Substitutions in a nanobody designed against a Lachnoclostridium DUF3783 protein

Target, a DUF3783 domain-containing protein or one domain of it: MKKILLFQMDNPLKVKQAIATMRLRVESIPNEKFNITIDSLINGSKEEEAPYSGEIPQGSLLLMCGLNNTEIDQVLYRLRSQKITTTYKAVLTQTNQGWNALELYKEMEKERQEIEARKNN

Starting nanobody: QVQLVESGGGLVQAGGSLRLSCAASGSSFSLGNMGWYRQAPGKERELVAAILRDGTANYADSVKGRFTISRDNAKNTVYLQMNSLKPEDTAVYYCNFEILRQTRLLGWYTDYWGKGTPVTVSS

Computed backbone of the complex, before any changes:
């Protein structure tokens, strides 16, 4: 299933408008669902989990699920063309389908810090 | 670690041509979209042309028919052929690469920018 998940985006409707003709589902994920696995969010499964109320990671995330390279490139181009920015622009892999948003943010921030450390050496 | 190297700028008479190139070097990365932007003094940076991995090209209206973007994926290089140059094309031109970085857990795209190459078109 092809889907774009938005986490902490200021204007999700602008994203929808920019890619409207691509036949992609766009969903904003509320902070209360940051403990739900990405697989469950994509499939629409109704989990009986308590709403998440803990610490919220910083930054916006656009997560592209099930898109091929052509679709990814078009999404990224259209976002750029409409001056839509995000902190993280990520692609779903099989490994991170079993993760929730909290785990994704943690891994992205860890990798970003390692890249910056290499630049400063 | 990724480095972008631009070349091909300079001074040219109106009506002339220039070819810009920009190559990405390094390892452990994949390239998505490539493009060219320009910034004239006192103006905002604007998109000139973009090219997707499959070769689909997009142009600003002001350069359509005069500029051609192309890419050589084997050399990680983007080109901008600029024909019929006008004084209003005078600007610093920047290449931009969207670069995919992956671990076994996650992939994400990061923008890399060249340092810019000046183009001056005299009348």

The site combines a helical face (target N69 to S81), a strand and loop (Y88 to W99), and another helix (L104 to K119). The nanobody's CDR1 and CDR2 meet the first face, while CDR3 pairs with the strand and reaches the other helix. Numbering is sequential along each chain, without an antibody scheme, and residues are the nanobody's unless assigned to the target. Every structure here is a prediction, and every outcome is computed, not measured. Each mutant is compared with the parent sequence, the best design up to that point.

L52I/Y109F ranks about the same as the starting sequence and is not kept. In CDR2, I52 still touches target D73 but no longer Q74, and R53 loses its hydrogen bond to target N69. In CDR3, F109 lies against target I72, L76 and V91 as the tyrosine did, so the hydroxyl seems dispensable.

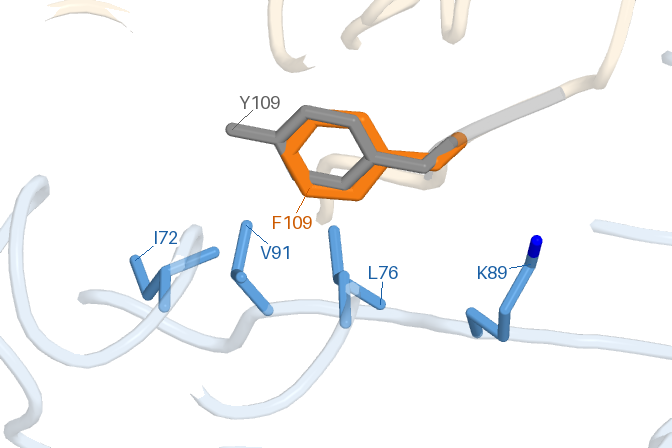
Y109F beside target I72, L76, K89 and V91, with the old side chain gray, the new one orange and target residues blue. In every panel, a dashed line is a polar contact in that particular model; some don't hold up in repeat predictions, and the text doesn't count them.

With N58F/L106V, predicted affinity rises, and this mutant becomes the parent sequence. Position 58 in CDR2 still meets target Y77, now ring against ring. The shorter V106 trades target M108 for L104 and adds a backbone hydrogen bond to target T93, while W108 picks up the methionine. Either substitution could account for the gain.

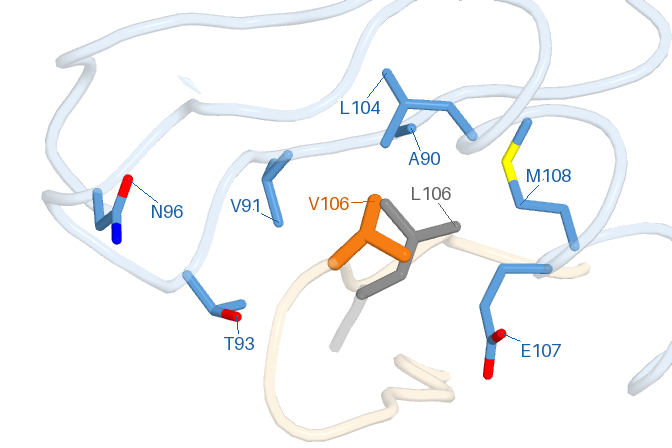
L106V among target V91, T93, L104, E107 and M108.

N33T/R53Q ranks far worse, and the complex can no longer be modelled with confidence. In the parent sequence, N33 of CDR1 hydrogen-bonds to the backbone of target D73, and R53 forms a salt bridge with its side chain. Glutamine has no charge to offer and threonine has less reach than asparagine, so the hold on this aspartate is probably weakened.

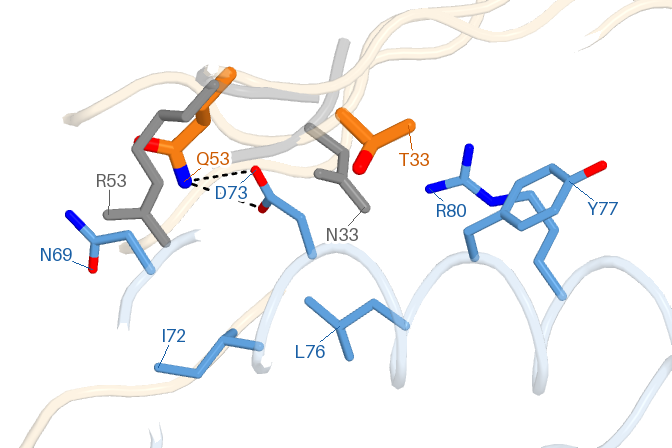
N33T and R53Q with target N69, I72, D73 and Y77.

N96D/L105E leaves predicted affinity about level and is set aside. At the base of CDR3, D96 turns a glancing contact with target R80 into a salt bridge. E105 stays against target W99, as the leucine did, but brings a negative charge close to target E107. The attraction and repulsion may cancel, or both may be minor.

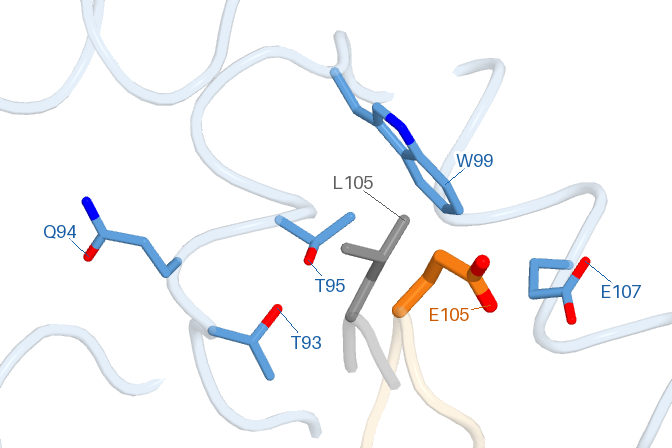
L105E near target T93, T95, W99 and E107.

G107A/Y109F is predicted to be helpful and is carried forward. A107 retains the glycine's backbone pairing with target V91, and F109 adds contact with target K89 and V91 to that with I72 and L76. Nearby, hydrogen bonds shift, with some to target T93 lost and others to target T95 and N96 gained. Since Y109F brought no gain alongside L52I, the alanine may be responsible, perhaps by stiffening the paired backbone, but it is not tested alone.

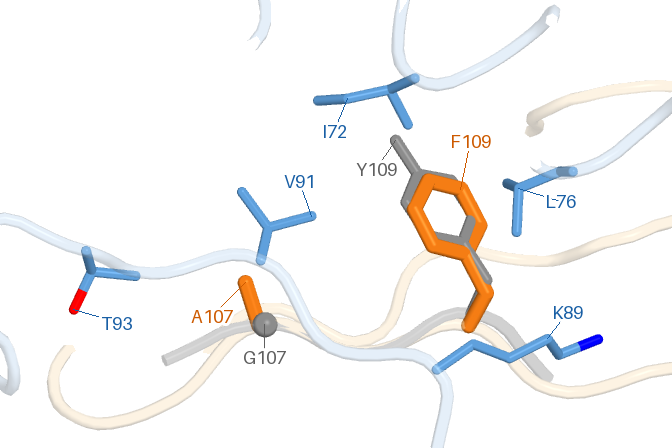
G107A and Y109F along target I72, L76, K89, V91 and T93.

R104S/T110V ranks better and becomes the new parent sequence. Position 104 bonds to target T95 through its backbone both before and after. T110 had no consistent partner, whereas V110 rests against target I115. Swapping a hydroxyl for a methyl suits that nonpolar neighbor and is the more visible explanation, though the serine may contribute.

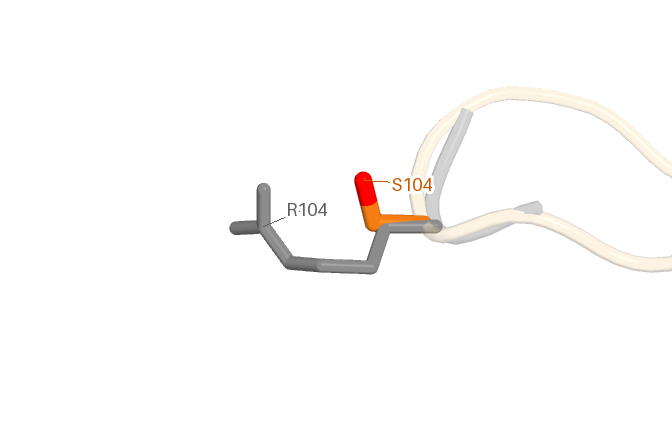
R104S, with no target residue near enough to be drawn.

F58N/A107S is predicted to be harmless, but does not displace the parent sequence. The restored asparagine still touches target Y77, and S107 keeps the backbone pairing with target V91. Position 107 apparently accepts a small polar side chain, and the ring at 58 looks less important than its contact with the tyrosine might suggest.

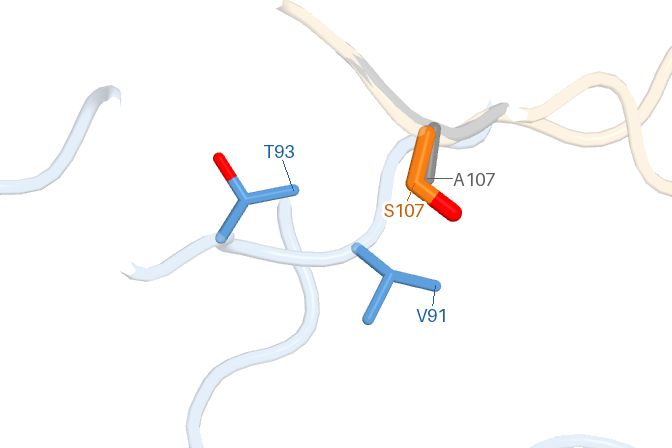
A107S next to target V91 and T93.

Predicted affinity falls sharply with F58W/E98F. In CDR3, E98 formed salt bridges with target R80 and K89. F98 touches target L76, Y77 and R80 but cannot pair with a charge. The bulky W58 moves from target Y77 to S81, and W108 loses target Y88 and R112. The missing acid is a plausible cause, although the tryptophan may share the blame.

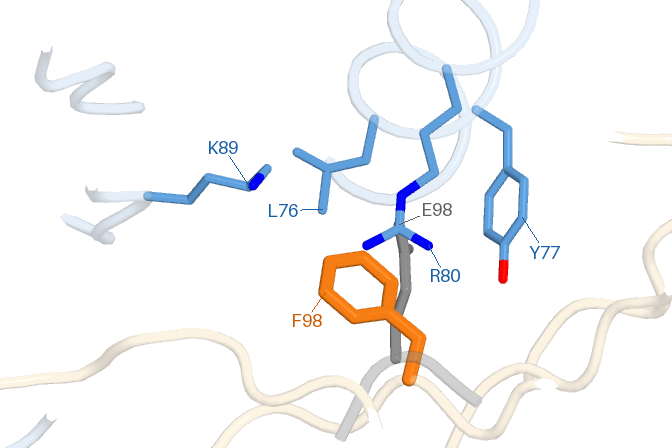
E98F amid target L76, Y77, R80 and K89.

F58H/S104Y makes little difference to the ranking and is not adopted. H58 takes over the contact with target Y77, and Y104 makes the same backbone hydrogen bond to target T95 as serine. A bond made by the main chain can survive very different side chains, which probably explains the tolerance at 104.

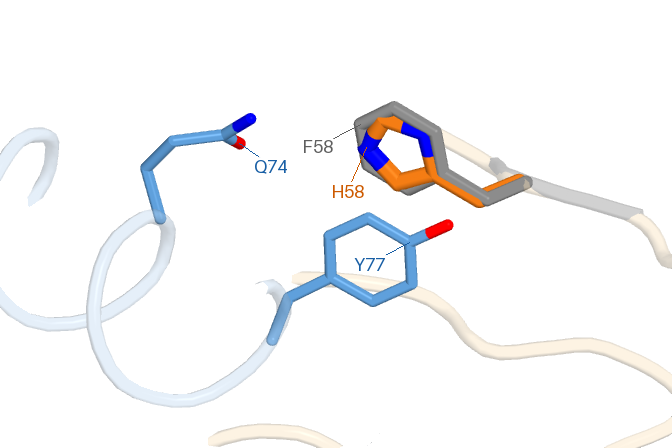
F58H beside target Q74 and Y77.

L105F/Y112R ranks worse. F105 stays against target W99 but gives up the leucine's contact with target E107 and its backbone bond to target N96. Y112 lay along target K119, while R112 only grazes target I115, and V110 loses that isoleucine. An arginine may be unwelcome near the target's lysine, but the effects of the two substitutions cannot be separated.

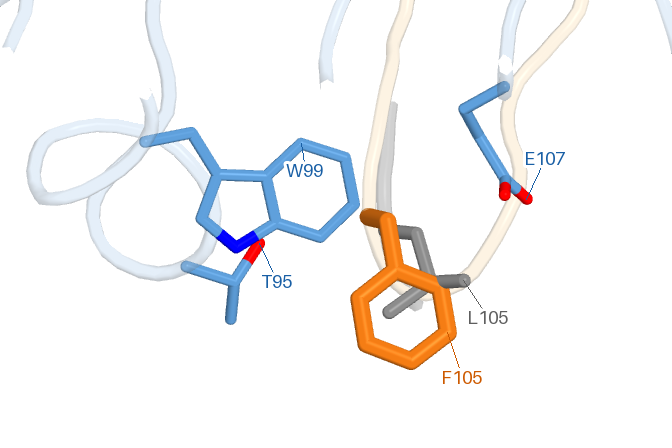
L105F near target T95, W99 and E107.

R53L/E98V is predicted to be very harmful. L53 keeps a backbone hydrogen bond to target D73 but loses the salt bridge, along with the contact to target N69. V98 scarcely reaches target L76 and R80 and has no charge for R80 or K89. Both substitutions leave charged target groups facing hydrocarbon, a likely reason for the drop.

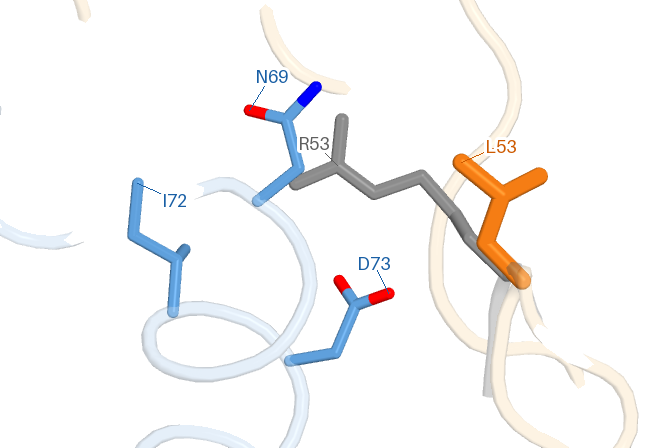
R53L with target N69, I72 and D73.

R101G/D111Y ranks far below the parent sequence and yields no reliable model of the complex. R101 had paired with target E111 and touched target I115, while the nanobody's D111 had bridged to target R80 and K89. Neither glycine nor tyrosine can replace these ionic links, and glycine may also loosen CDR3.

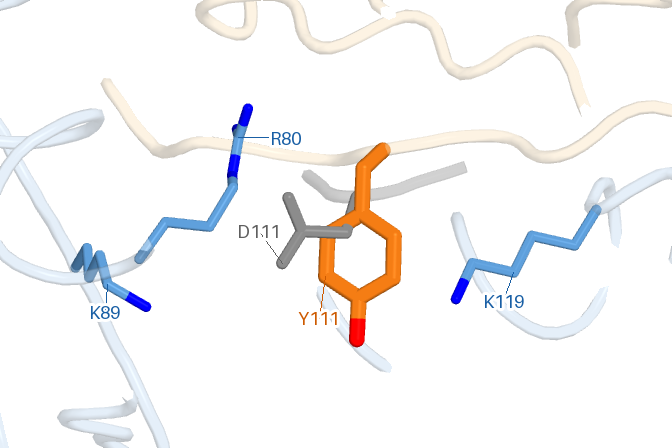
D111Y near target R80, K89 and K119.

For F58N/L105R, predicted affinity holds steady, and the parent sequence stays. R105 lies against target W99 and adds a salt bridge to target E107, but loses the leucine's backbone bond to target T93. Glutamate was also tolerated here, so charge at 105 seems to matter little. N58 again keeps contact with target Y77, further evidence that the phenylalanine is optional.

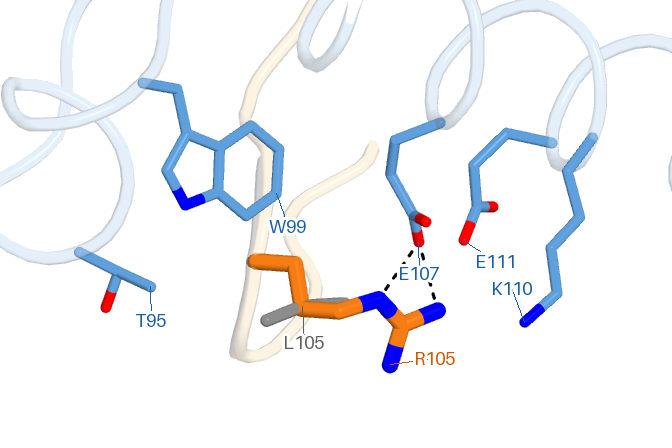
L105R among target T95, W99, E107 and E111.

E98V/S104D brings a large fall in predicted affinity. D104 preserves the backbone bond to target T95, but V98 forfeits the salt bridges to target R80 and K89. Elsewhere N33 shifts its hold on target D73, and framework E44 loses its salt bridge to target K83. Position 104 has accepted other side chains, so loss of E98 is the likelier cause, though an acid at 104 is not tested separately.

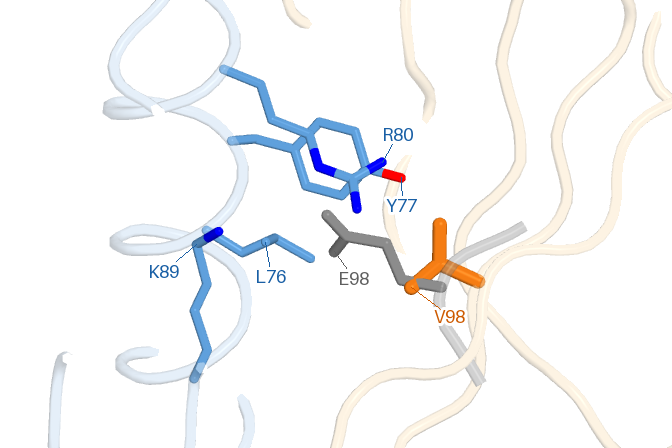
E98V facing target L76, Y77, R80 and K89.

S104R/D111E ranks level with the parent sequence and is not retained. R104 makes the usual backbone bond to target T95, and its harmless return hints that V110 supplied the earlier gain. The nanobody's longer E111 keeps the salt bridge to target R80 but not K89, which still has E98 as a partner. Preserving the negative charge may be enough.

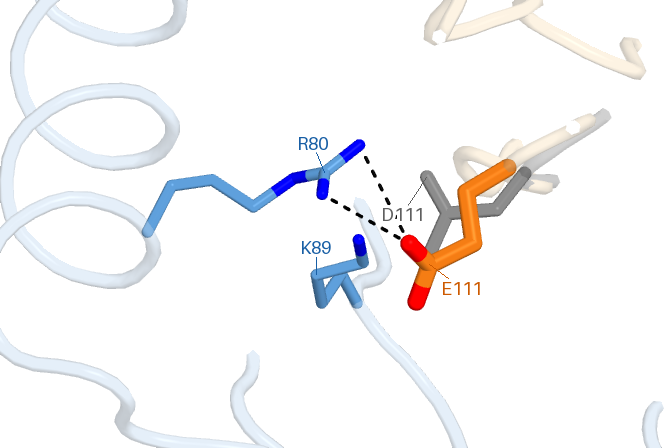
D111E with target R80 and K89.

L52Y/R53Y ranks much worse. Y52 touches target Y77 but loses the leucine's contacts with D73 and Q74, and Y53 makes no lasting contact where arginine had paired with target D73. N33 lets go of that aspartate too. The adjacent rings appear to dismantle the network around it, in keeping with the other mutants lacking R53.

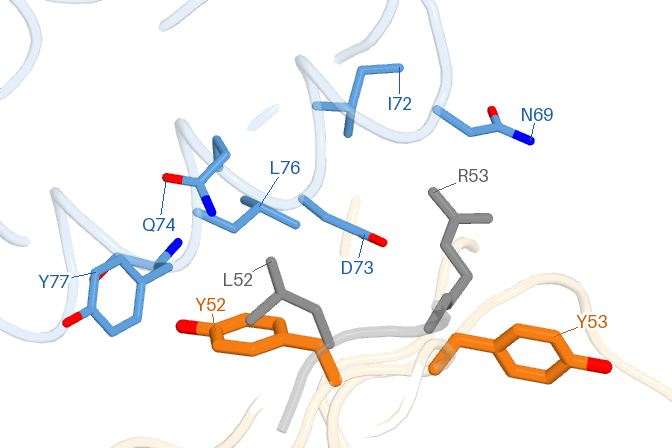
L52Y and R53Y by target N69, D73, Q74 and Y77.

R101Y/V110A is predicted to be harmful. Y101 still touches target I115 and removes a positive charge from near target R118, but it gives up the salt bridge to target E111. A110 seems too short to reach target I115 as valine did. Either loss could matter, and a new hydrogen bond from W108 to target E111 evidently does not compensate.

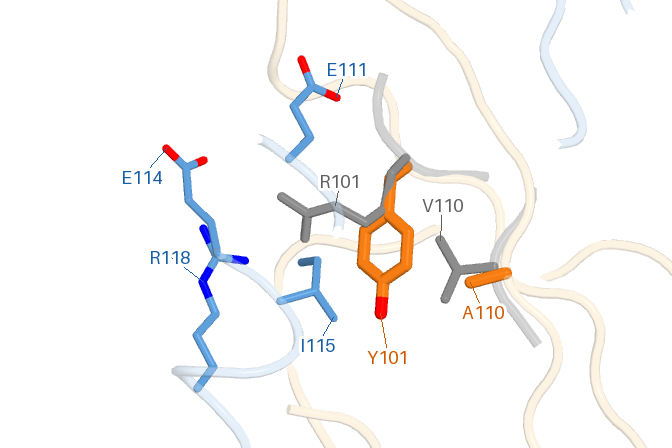
R101Y and V110A along target E111, E114, I115 and R118.

With A50S/F58I, predicted affinity drops steeply. Both CDR2 positions touch target Y77 before and after, so the contacts do not explain the result. A hydroxyl at 50 or a branched side chain at 58 may fit poorly beside the ring, but that is conjecture.

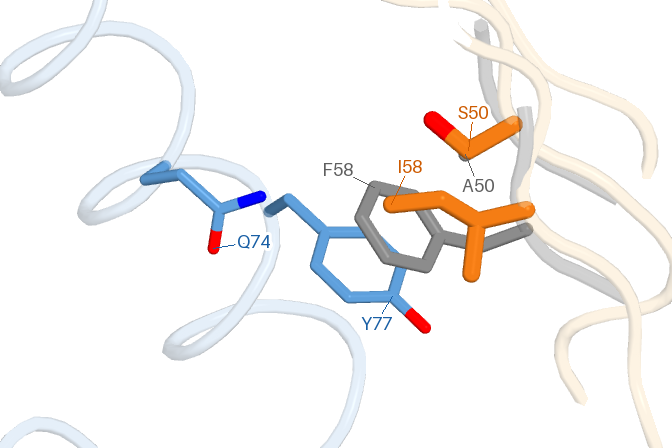
A50S and F58I near target Q74 and Y77.

The best design overall carries N58F/R104S/L106V/G107A/Y109F/T110V. It ranks far better than the start, and its interface is predicted with confidence.

Final nanobody: QVQLVESGGGLVQAGGSLRLSCAASGSSFSLGNMGWYRQAPGKERELVAAILRDGTAFYADSVKGRFTISRDNAKNTVYLQMNSLKPEDTAVYYCNFEILRQTSLVAWFVDYWGKGTPVTVSS

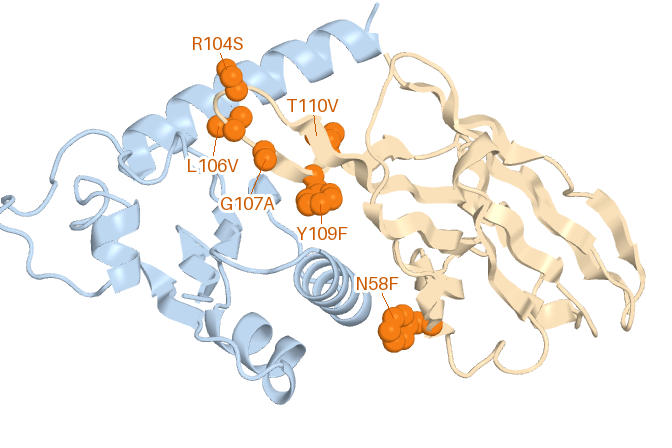
The final complex, with the target pale blue, the nanobody pale orange and side chains that differ from the start as orange spheres.

For this target, the predictions favor charged anchors around a closely fitted CDR3. R53, supported by N33, should face target D73, and acids at 98 and 111 should face target R80 and K89, with aspartate or glutamate serving at 111. R101 is worth keeping opposite target E111. Every mutant that removes one of these charges ranks worse, although each also carries a second substitution.

Along the target's strand, the predictions favor backbone pairing through a small residue at 107, alanine or serine, and an aromatic residue at 109 against target I72 and L76. V106, W108 and V110 provide nonpolar contact with the helix bearing target M108 and I115, and Y112 lies along target K119. Position 104 is permissive, 105 accepts leucine or either charge, and 58 accepts phenylalanine, histidine or asparagine. The main things to avoid are uncharged replacements for the anchors and paired bulky rings at 52 and 53. Serine at 50, isoleucine or tryptophan at 58, phenylalanine at 105, alanine at 110 and arginine at 112 also merit caution, since each appears only in a lower-ranked mutant.